# A helical minibinder at the KCTD6 BTB domain

The target is the BTB domain of human BTB/POZ domain-containing protein KCTD6.

Target sequence: DPVTLNVGGHLYTTSLTTLTRYPDSMLGAMFGGDFPTARDPQGNYFIDRDGPLFRYVLNFLRTSELTLPL

Starting binder sequence: MLEEFSEEEVIKRLSKRFGEMFKNFQEAVKEAIKHPNEDFLNIAFKLMISILKPQLKIAKEEGRSEEDLRDYEQGLKFIKKLYEKLLKEVKEAQ

Folding the sequences together gives this model.
């Protein structure tokens, strides 16, 4: 099920599975636990961080799903 | 005593094993240094470590080849050392 993240004003659409794939990572902990997550007025998950740099992290994360076995 | 790979050799082996994923990790690190950003440096490295640690654990439990174990072990060691080095440089640059 897709989720939309608002990272410093930049919108990224990805899956919750992608975000929580590595539960020991900061992203996995942020979305896999009971941590409160702010929402923007459109209901997107808001992350108050640098938007353009987040793209590189997401690219990295997505390609790990395509490359690594289980 | 086990033979240790040079840093250049470790990078080559990680690139071969992980392909585009490792390339994207390197790009994330480069950008976090170019526009000094400790937060993204931490995210990139912690994510890479979170990938490598389970791979090493699985390789040991399944009795995979010595080459697999060596690649993961030396890769993880290299990544942790590089993290400490670059984190220090980014903190000094801010």
């Amino acid at each position: 099920d897709p989720v939309t993240l608002n990272v410093g004003g930049h919108l990224y659409t990805t899956s919750l599975t992608t975000l929580t794939r590595y539960p020991d990572s900061m992203l996995g902990a942020m979305f896999g636990g009971d941590f409160p997550t702010a929402r923007d007025p459109q209901g997107n998950y808001f992350i108050d961080r640098d938007g353009p740099l987040f793209r590189y992290v997401l690219n990295f994360l997505r390609t790990s799903e395509l490359t690594l076995p289980l | 005593m086990l033979e240790e790979f040079s840093e250049e050799e470790v990078i080559k082996r990680l690139s071969k094993r992980f392909g585009e994923m490792f390339k994207n990790f390197q790009e994330a690190v480069k950008e976090a240094i170019k526009h000094p950003n400790e937060d993204f440096l931490n995210i990139a490295f912690k994510l890479m470590i979170s990938i490598l640690k389970p791979q090493l654990k699985i390789a040991k439990e399944e009795g995979r080849s010595e080459e697999d174990l060596r690649d993961y072990e030396q890769g993880l060691k290299f990544i942790k050392k590089l993290y400490e080095k670059l984190l220090k440089e980014v903190k000094e640059a801010q």

All structures and binding outcomes here are computed predictions, and none comes from an experiment.

## Contacts from target D50 to L68

The first design combines F25G and F40L, a pair predicted to be unfavorable for binding relative to the start. In the starting complex, F25 on binder helix 2 rests against target F60, and F40 on helix 3 lies across target D50, L53, F54 and V57. The variant has no reliable pose. Glycine removes an aromatic contact and tends to loosen a helix, so it is a plausible cause, though the edits are not separated. The start remains the working design.

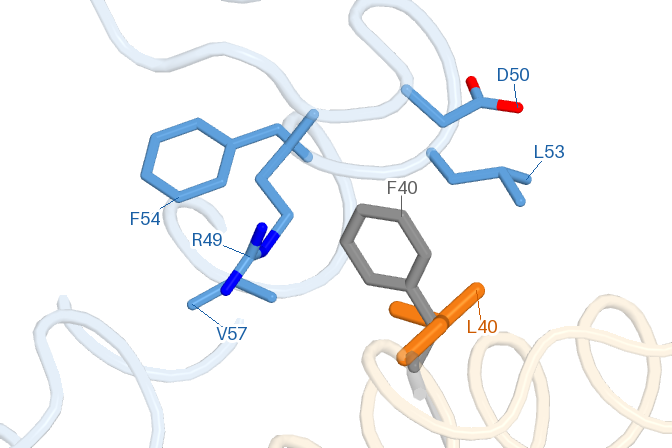
F40L beside target L53, F54 and V57, with the old side chain in gray, the new one in orange and target residues in blue. Each close-up shows one of several predicted models, with close polar atoms joined by dashes; some don't hold up in repeat predictions, and the text doesn't count them.

Owing to M21L and F40A, the modelled complex weakens. Binder M21, on helix 2, reaches target F60, T63 and S64, and a branched leucine may follow that surface less well than a flexible methionine. Alanine meanwhile removes the ring at position 40. With no dependable placement for the variant, we cannot divide the blame.

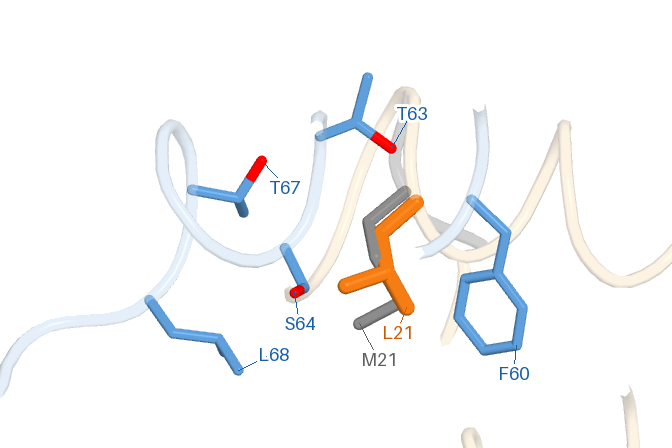
M21L laid onto the earlier design's pose, near target F60, T63 and S64.

For F18Q alone, we'd expect weaker binding than the working design's. Binder F18 sits on helix 1 and touches target L68. The variant's position is uncertain, but a polar amide is probably a poor replacement for a ring against leucine.

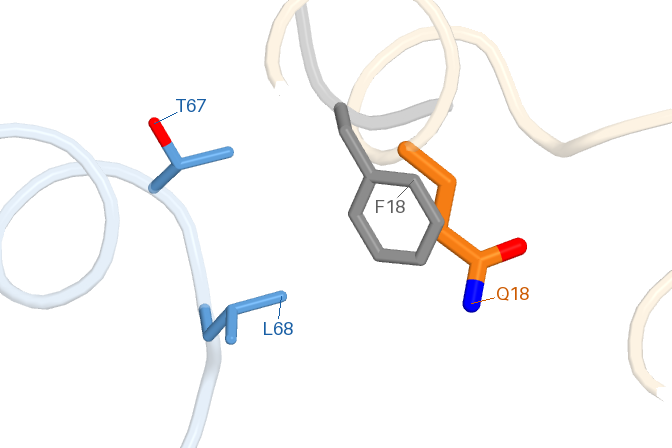
F18Q superimposed on the earlier design's pose, with target T67 and L68.

With F18V and F40L together, the interaction is predicted to be disfavored. Both edits keep hydrophobic character but shrink the side chain, one facing target L68 and the other the patch around target L53. Lost reach could be the trouble, although there is no trustworthy pose to check this against.

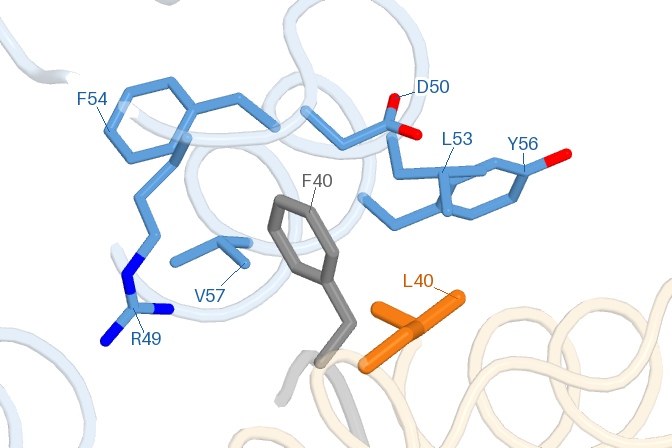
F40L with target L53, F54, Y56 and V57.

With N37D and F40A installed, we'd expect an inferior binder. N37, in the binder loop between helices 2 and 3, touches target L53, as does the F40 ring. The pair adds a charge and removes bulk at the same end of the site. No clear binding mode emerges, so contacts cannot tell us what fails.

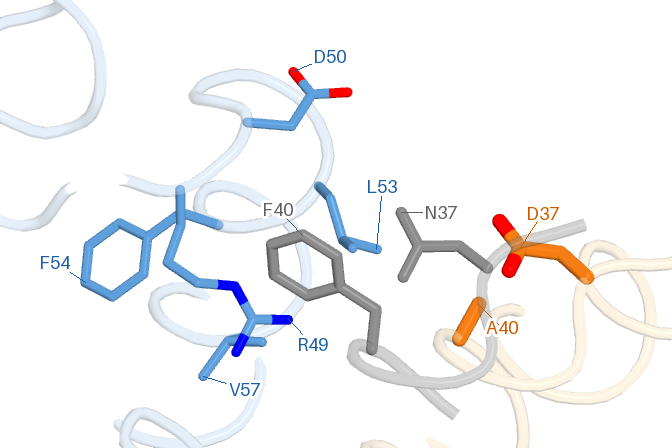
F40A and N37D near target R49, D50 and L53.

F40I by itself is predicted to be neutral for binding. Isoleucine keeps the contacts with target L53 and V57 and gives up those with D50 and F54, which suggests that the binder does not need an aromatic ring here. The edit is not carried forward.

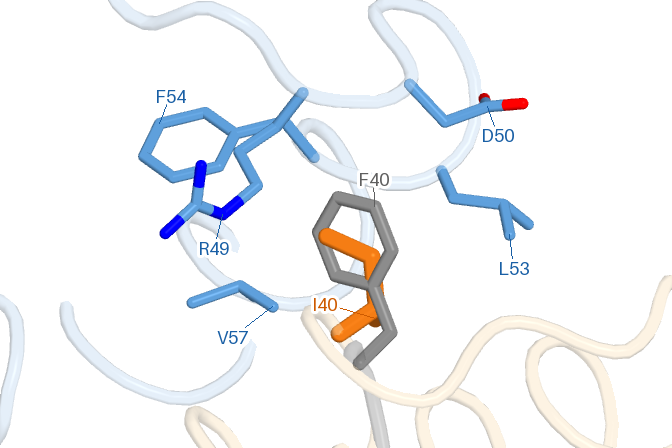
F40I against target L53, F54 and V57.

E20Y with I51L weakens the computed complex. Binder E20, on helix 2, only grazes target T63, whereas I51, on helix 3, fits among target Y22, F60 and L68. Leucine's different branching might spoil that fit, but the variant cannot be placed reliably, and the new tyrosine may also contribute.

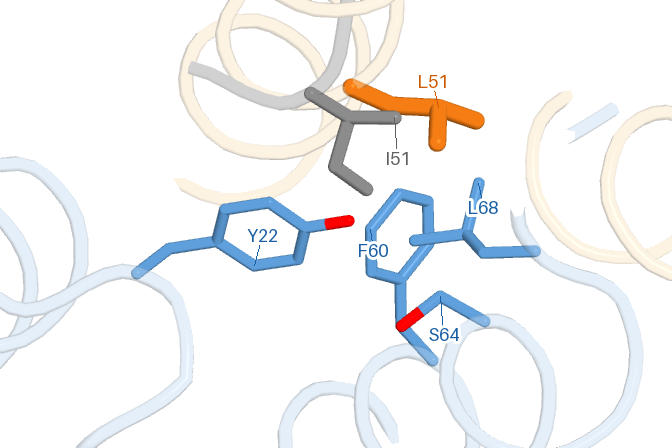
I51L among target Y22, F60 and L68.

## Helix 3 and the surface around target M26

For the D39F and A44L variant, we'd expect stronger binding than the working design's. Both edits lie on binder helix 3. D39 forms a salt bridge with target R49, while F39 lies against R49 and also reaches target M26 and I47. A44 scarcely meets target F60, while the longer L44 contacts target V57.

Elsewhere, binder I43 picks up target L27, binder L47 meets target S25, and binder S50 hydrogen-bonds to the S25 backbone. Binder N24 loses its hydrogen bond to the backbone of target N59. The added nonpolar packing seems to outweigh the lost polar interactions, though neither edit can be credited alone. This becomes the working design.

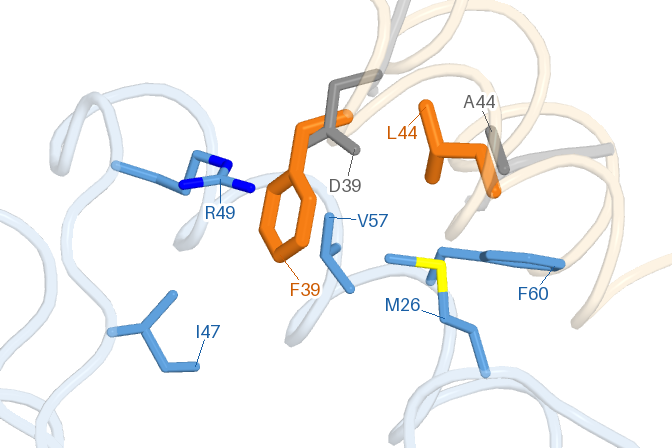
D39F and A44L with target M26, I47, R49, V57 and F60.

Under F39V and S50P, the predicted interaction is strongly disfavored. Valine is probably too short to span target M26, I47 and R49 as binder F39 does. Proline removes the serine that touches target Y22 and bonds to the backbone of S25, and having no amide hydrogen, it may also distort helix 3. Either could explain the lack of a convincing pose.

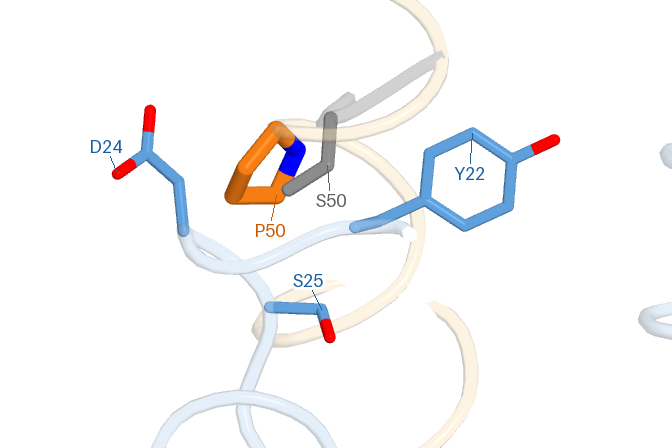
S50P laid onto the earlier design's pose, beside target Y22, D24 and S25.

With M48A and P54K installed, the design is predicted to be a superior binder. Alanine at binder position 48 still touches target F60, so the long methionine is unnecessary for that contact. Farther along helix 3, P54 has no steady partner, whereas K54 lies against target Y22. Replacing a proline may also regularize the helix.

Binder L47 shifts from target S25 to L61, and binder Q55 gains target L68. The contacts of binder N24 with target F60 and binder L44 with target V57 drop away. Both edits are carried forward, their separate contributions unknown.

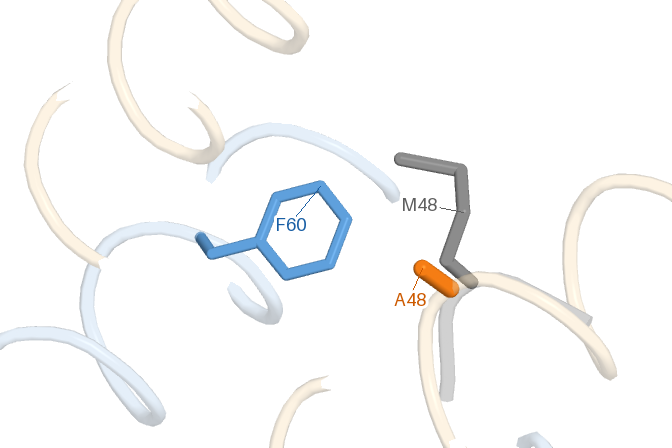
M48A next to target F60.

## Target F60 and the polar margins

F25V is computed to be highly unfavorable for binding. It takes away the binder ring that meets target F60, and the variant finds no well-defined position. Valine is short, β-branched and less at home in a helix, so both the contact and helix 2 may suffer.

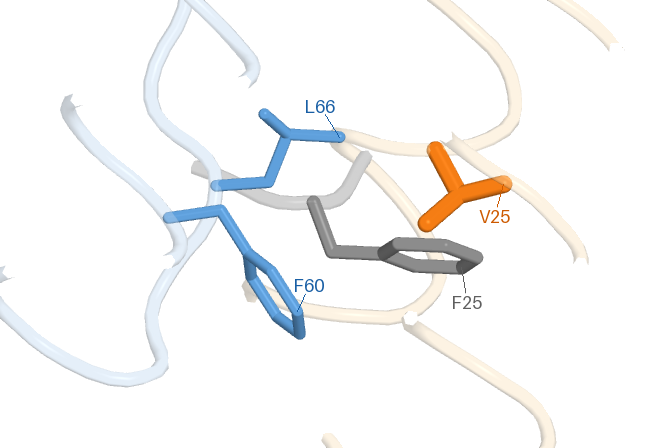
F25V with target F60 and L66.

With N24L and N42L, the modelled complex holds about as well as before. On helix 2, binder position 24 trades hydrogen bonds to target N59 and T63 for packing against F60 and T63. On helix 3, L42 makes fuller contact with target M26 than the asparagine does, while binder H35 loses target L53. The exchanges appear to balance, and the working design keeps both asparagines.

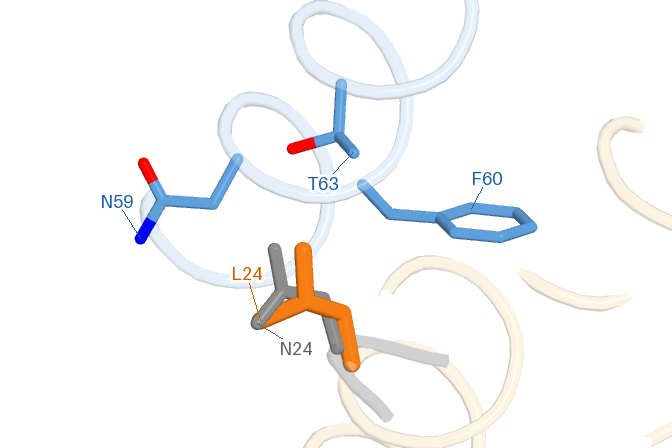
N24L beside target N59, F60 and T63.

For H35D with S50N, we'd expect binding to fall below the working design's. Binder H35, in the loop, rests on target L53, and its replacement puts a negative charge near target D50, where repulsion is likely. At binder position 50, serine's hydrogen bond to target D24 and contact with S25 give way to simple packing against Y22 and D24. Binder K46 also loses target M26. Either edit could account for the decline.

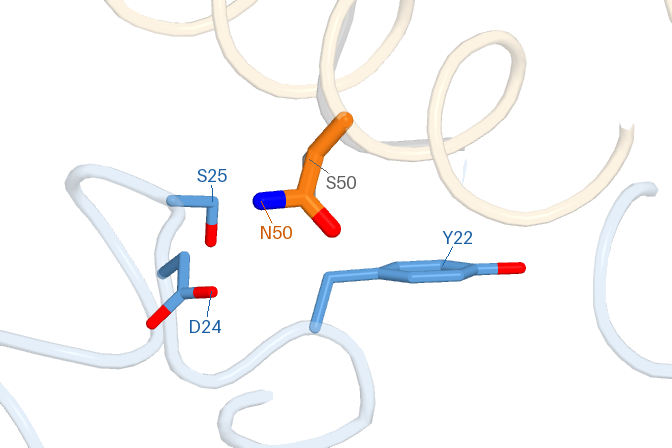
S50N near target Y22, D24 and S25.

Under F25Y, interaction with the target is predicted to be disfavored. Tyrosine still meets target F60, and there are gains for binder N24, on target N59 and F60, and binder L44, on target V57. However, binder F18 and M21 both leave target L68, and binder H35 leaves target L53. Accommodating the hydroxyl may shift the binder. Keeping a ring costs less than valine does, but the site seems to prefer it without a polar tip.

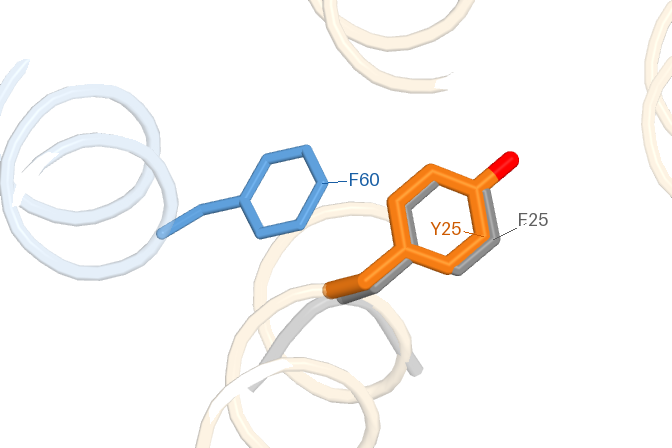
F25Y against target F60.

With F25L and I51L installed, we'd expect a far inferior binder. In the working design, F25 and I51 approach target F60 from different helices, and I51 also touches target Y22. The variant has no credible pose. Since leucine is hydrophobic too, shape probably matters at one or both positions.

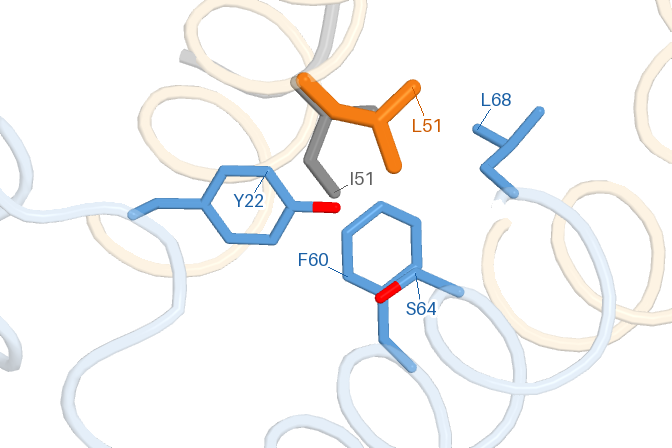
I51L with target Y22, F60, S64 and L68.

## Helix 3 and its preceding loop, from target Y22 to L53

N37D with L47A is predicted to be highly favorable for binding. In the binder loop, N37 touches target L53, whereas D37 lies against target R49 and forms a salt bridge with it. In the middle of helix 3, A47 keeps leucine's contacts with target Y22 and F60 but no longer reaches L61.

The surrounding contacts rearrange. Binder N24, A32 and F39 gain target F60, L53 and M30, respectively, while binder M21, H35 and I43 lose target T63, L53 and M26. A smaller residue at 47 may let the helix settle better against the target's rings, and the charge pair may help, but their shares are unresolved. N37D also appeared in an earlier, poorer design, so it is no guarantee by itself. Both edits enter the working design.

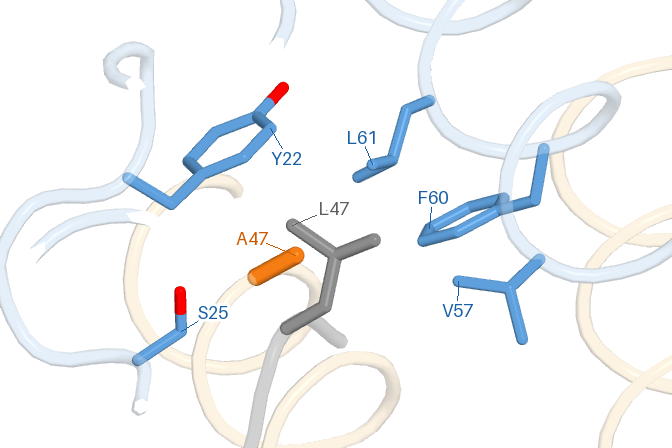
L47A among target Y22, F60 and L61.

After A47S, the computed complex stays about as strong as before. Serine touches the same target Y22 and F60. Binder E20 gains target T63, while binder I43 loses target L61 and binder S50 loses target Y22. A small side chain seems to suffice here even with a hydroxyl, and the working design retains alanine.

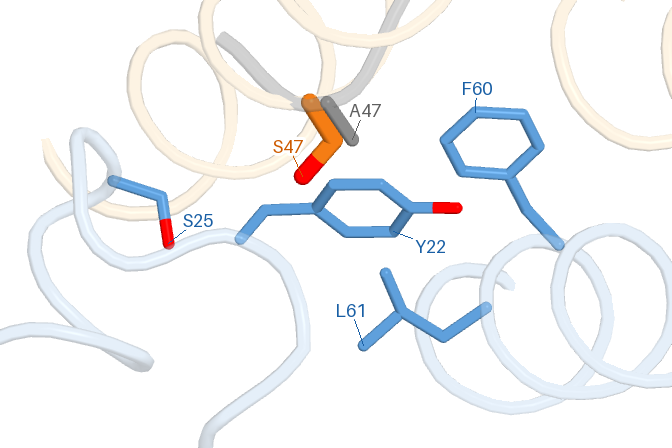
A47S beside target Y22 and F60.

For F40A alone, we'd expect stronger binding than the working design's. Binder F40 now spreads over target R49, D50, L53, F54 and V57, and alanine keeps only L53. The neighboring binder F39 gains target F54, while binder D37 gives up its salt bridge with target R49 and moves onto L53.

The lost contacts do not explain an improvement. One reading is that, with F39 present, a second ring crowds this end of the site. That would fit the poorer results of the earlier F40A designs, which lacked F39, though each also carried another edit. Here the edit is kept.

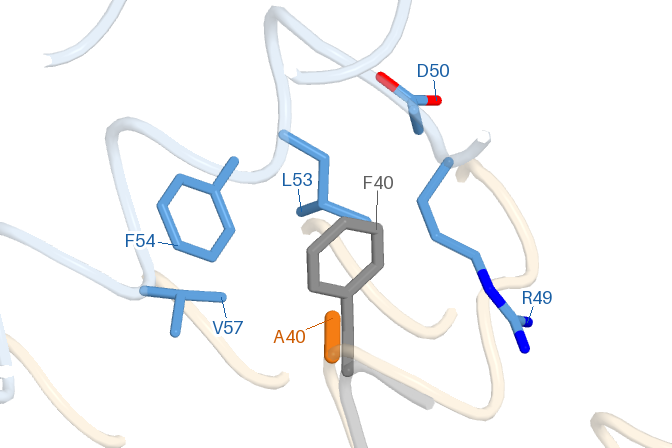
F40A with target R49, D50, L53, F54 and V57.

## The interface as a whole

The best design of the series carries N37D, D39F, F40A, A44L, L47A, M48A and P54K. It is predicted to bind far better than the start, and its interface is modelled with confidence.

Final binder sequence: MLEEFSEEEVIKRLSKRFGEMFKNFQEAVKEAIKHPDEFALNILFKAAISILKKQLKIAKEEGRSEEDLRDYEQGLKFIKKLYEKLLKEVKEAQ

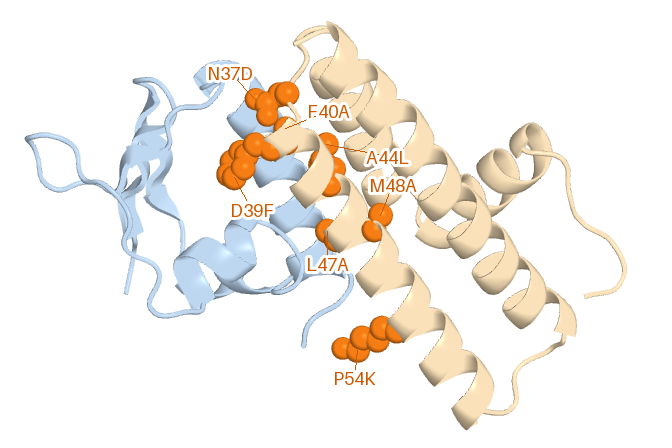
The whole final complex, with the target in pale blue, the binder in pale orange and side chains that differ from the start as orange spheres.

The predictions favor a largely hydrophobic face built from binder helices 2 and 3, centered on target F60. Phenylalanine at binder position 25 is the clearest preference, since tyrosine fares worse and valine far worse. Binder M21, L44 and A47 also surround F60, I43 covers target L27, V57 and L61, and I51 bridges target Y22 and L68. Methionine at 21 and isoleucine at 51 are the safer choices, although they were replaced only in paired edits. Binder E27, A28 and E31 line target Y56 but are untested.

Along helix 3, the predictions favor bulk in particular places: an aromatic at 39 for the patch formed by target M26, M30, I47, R49 and F54, accompanied by leucine at 44. In that setting they favor small residues at 40, 47 and 48, and lysine over proline at 54. Of these gains, only the one at 40 is isolated. Positions 24 and 42 accept asparagines or leucines, and a salt bridge to target R49 appears dispensable.

The predictions argue against glutamine in place of binder F18, against losing the ring at 25, and against shortening F39 while putting proline at 50. Negative charge near target D50 calls for some caution: aspartate at binder position 35 belongs to a poorer design, yet the best design tolerates one at 37.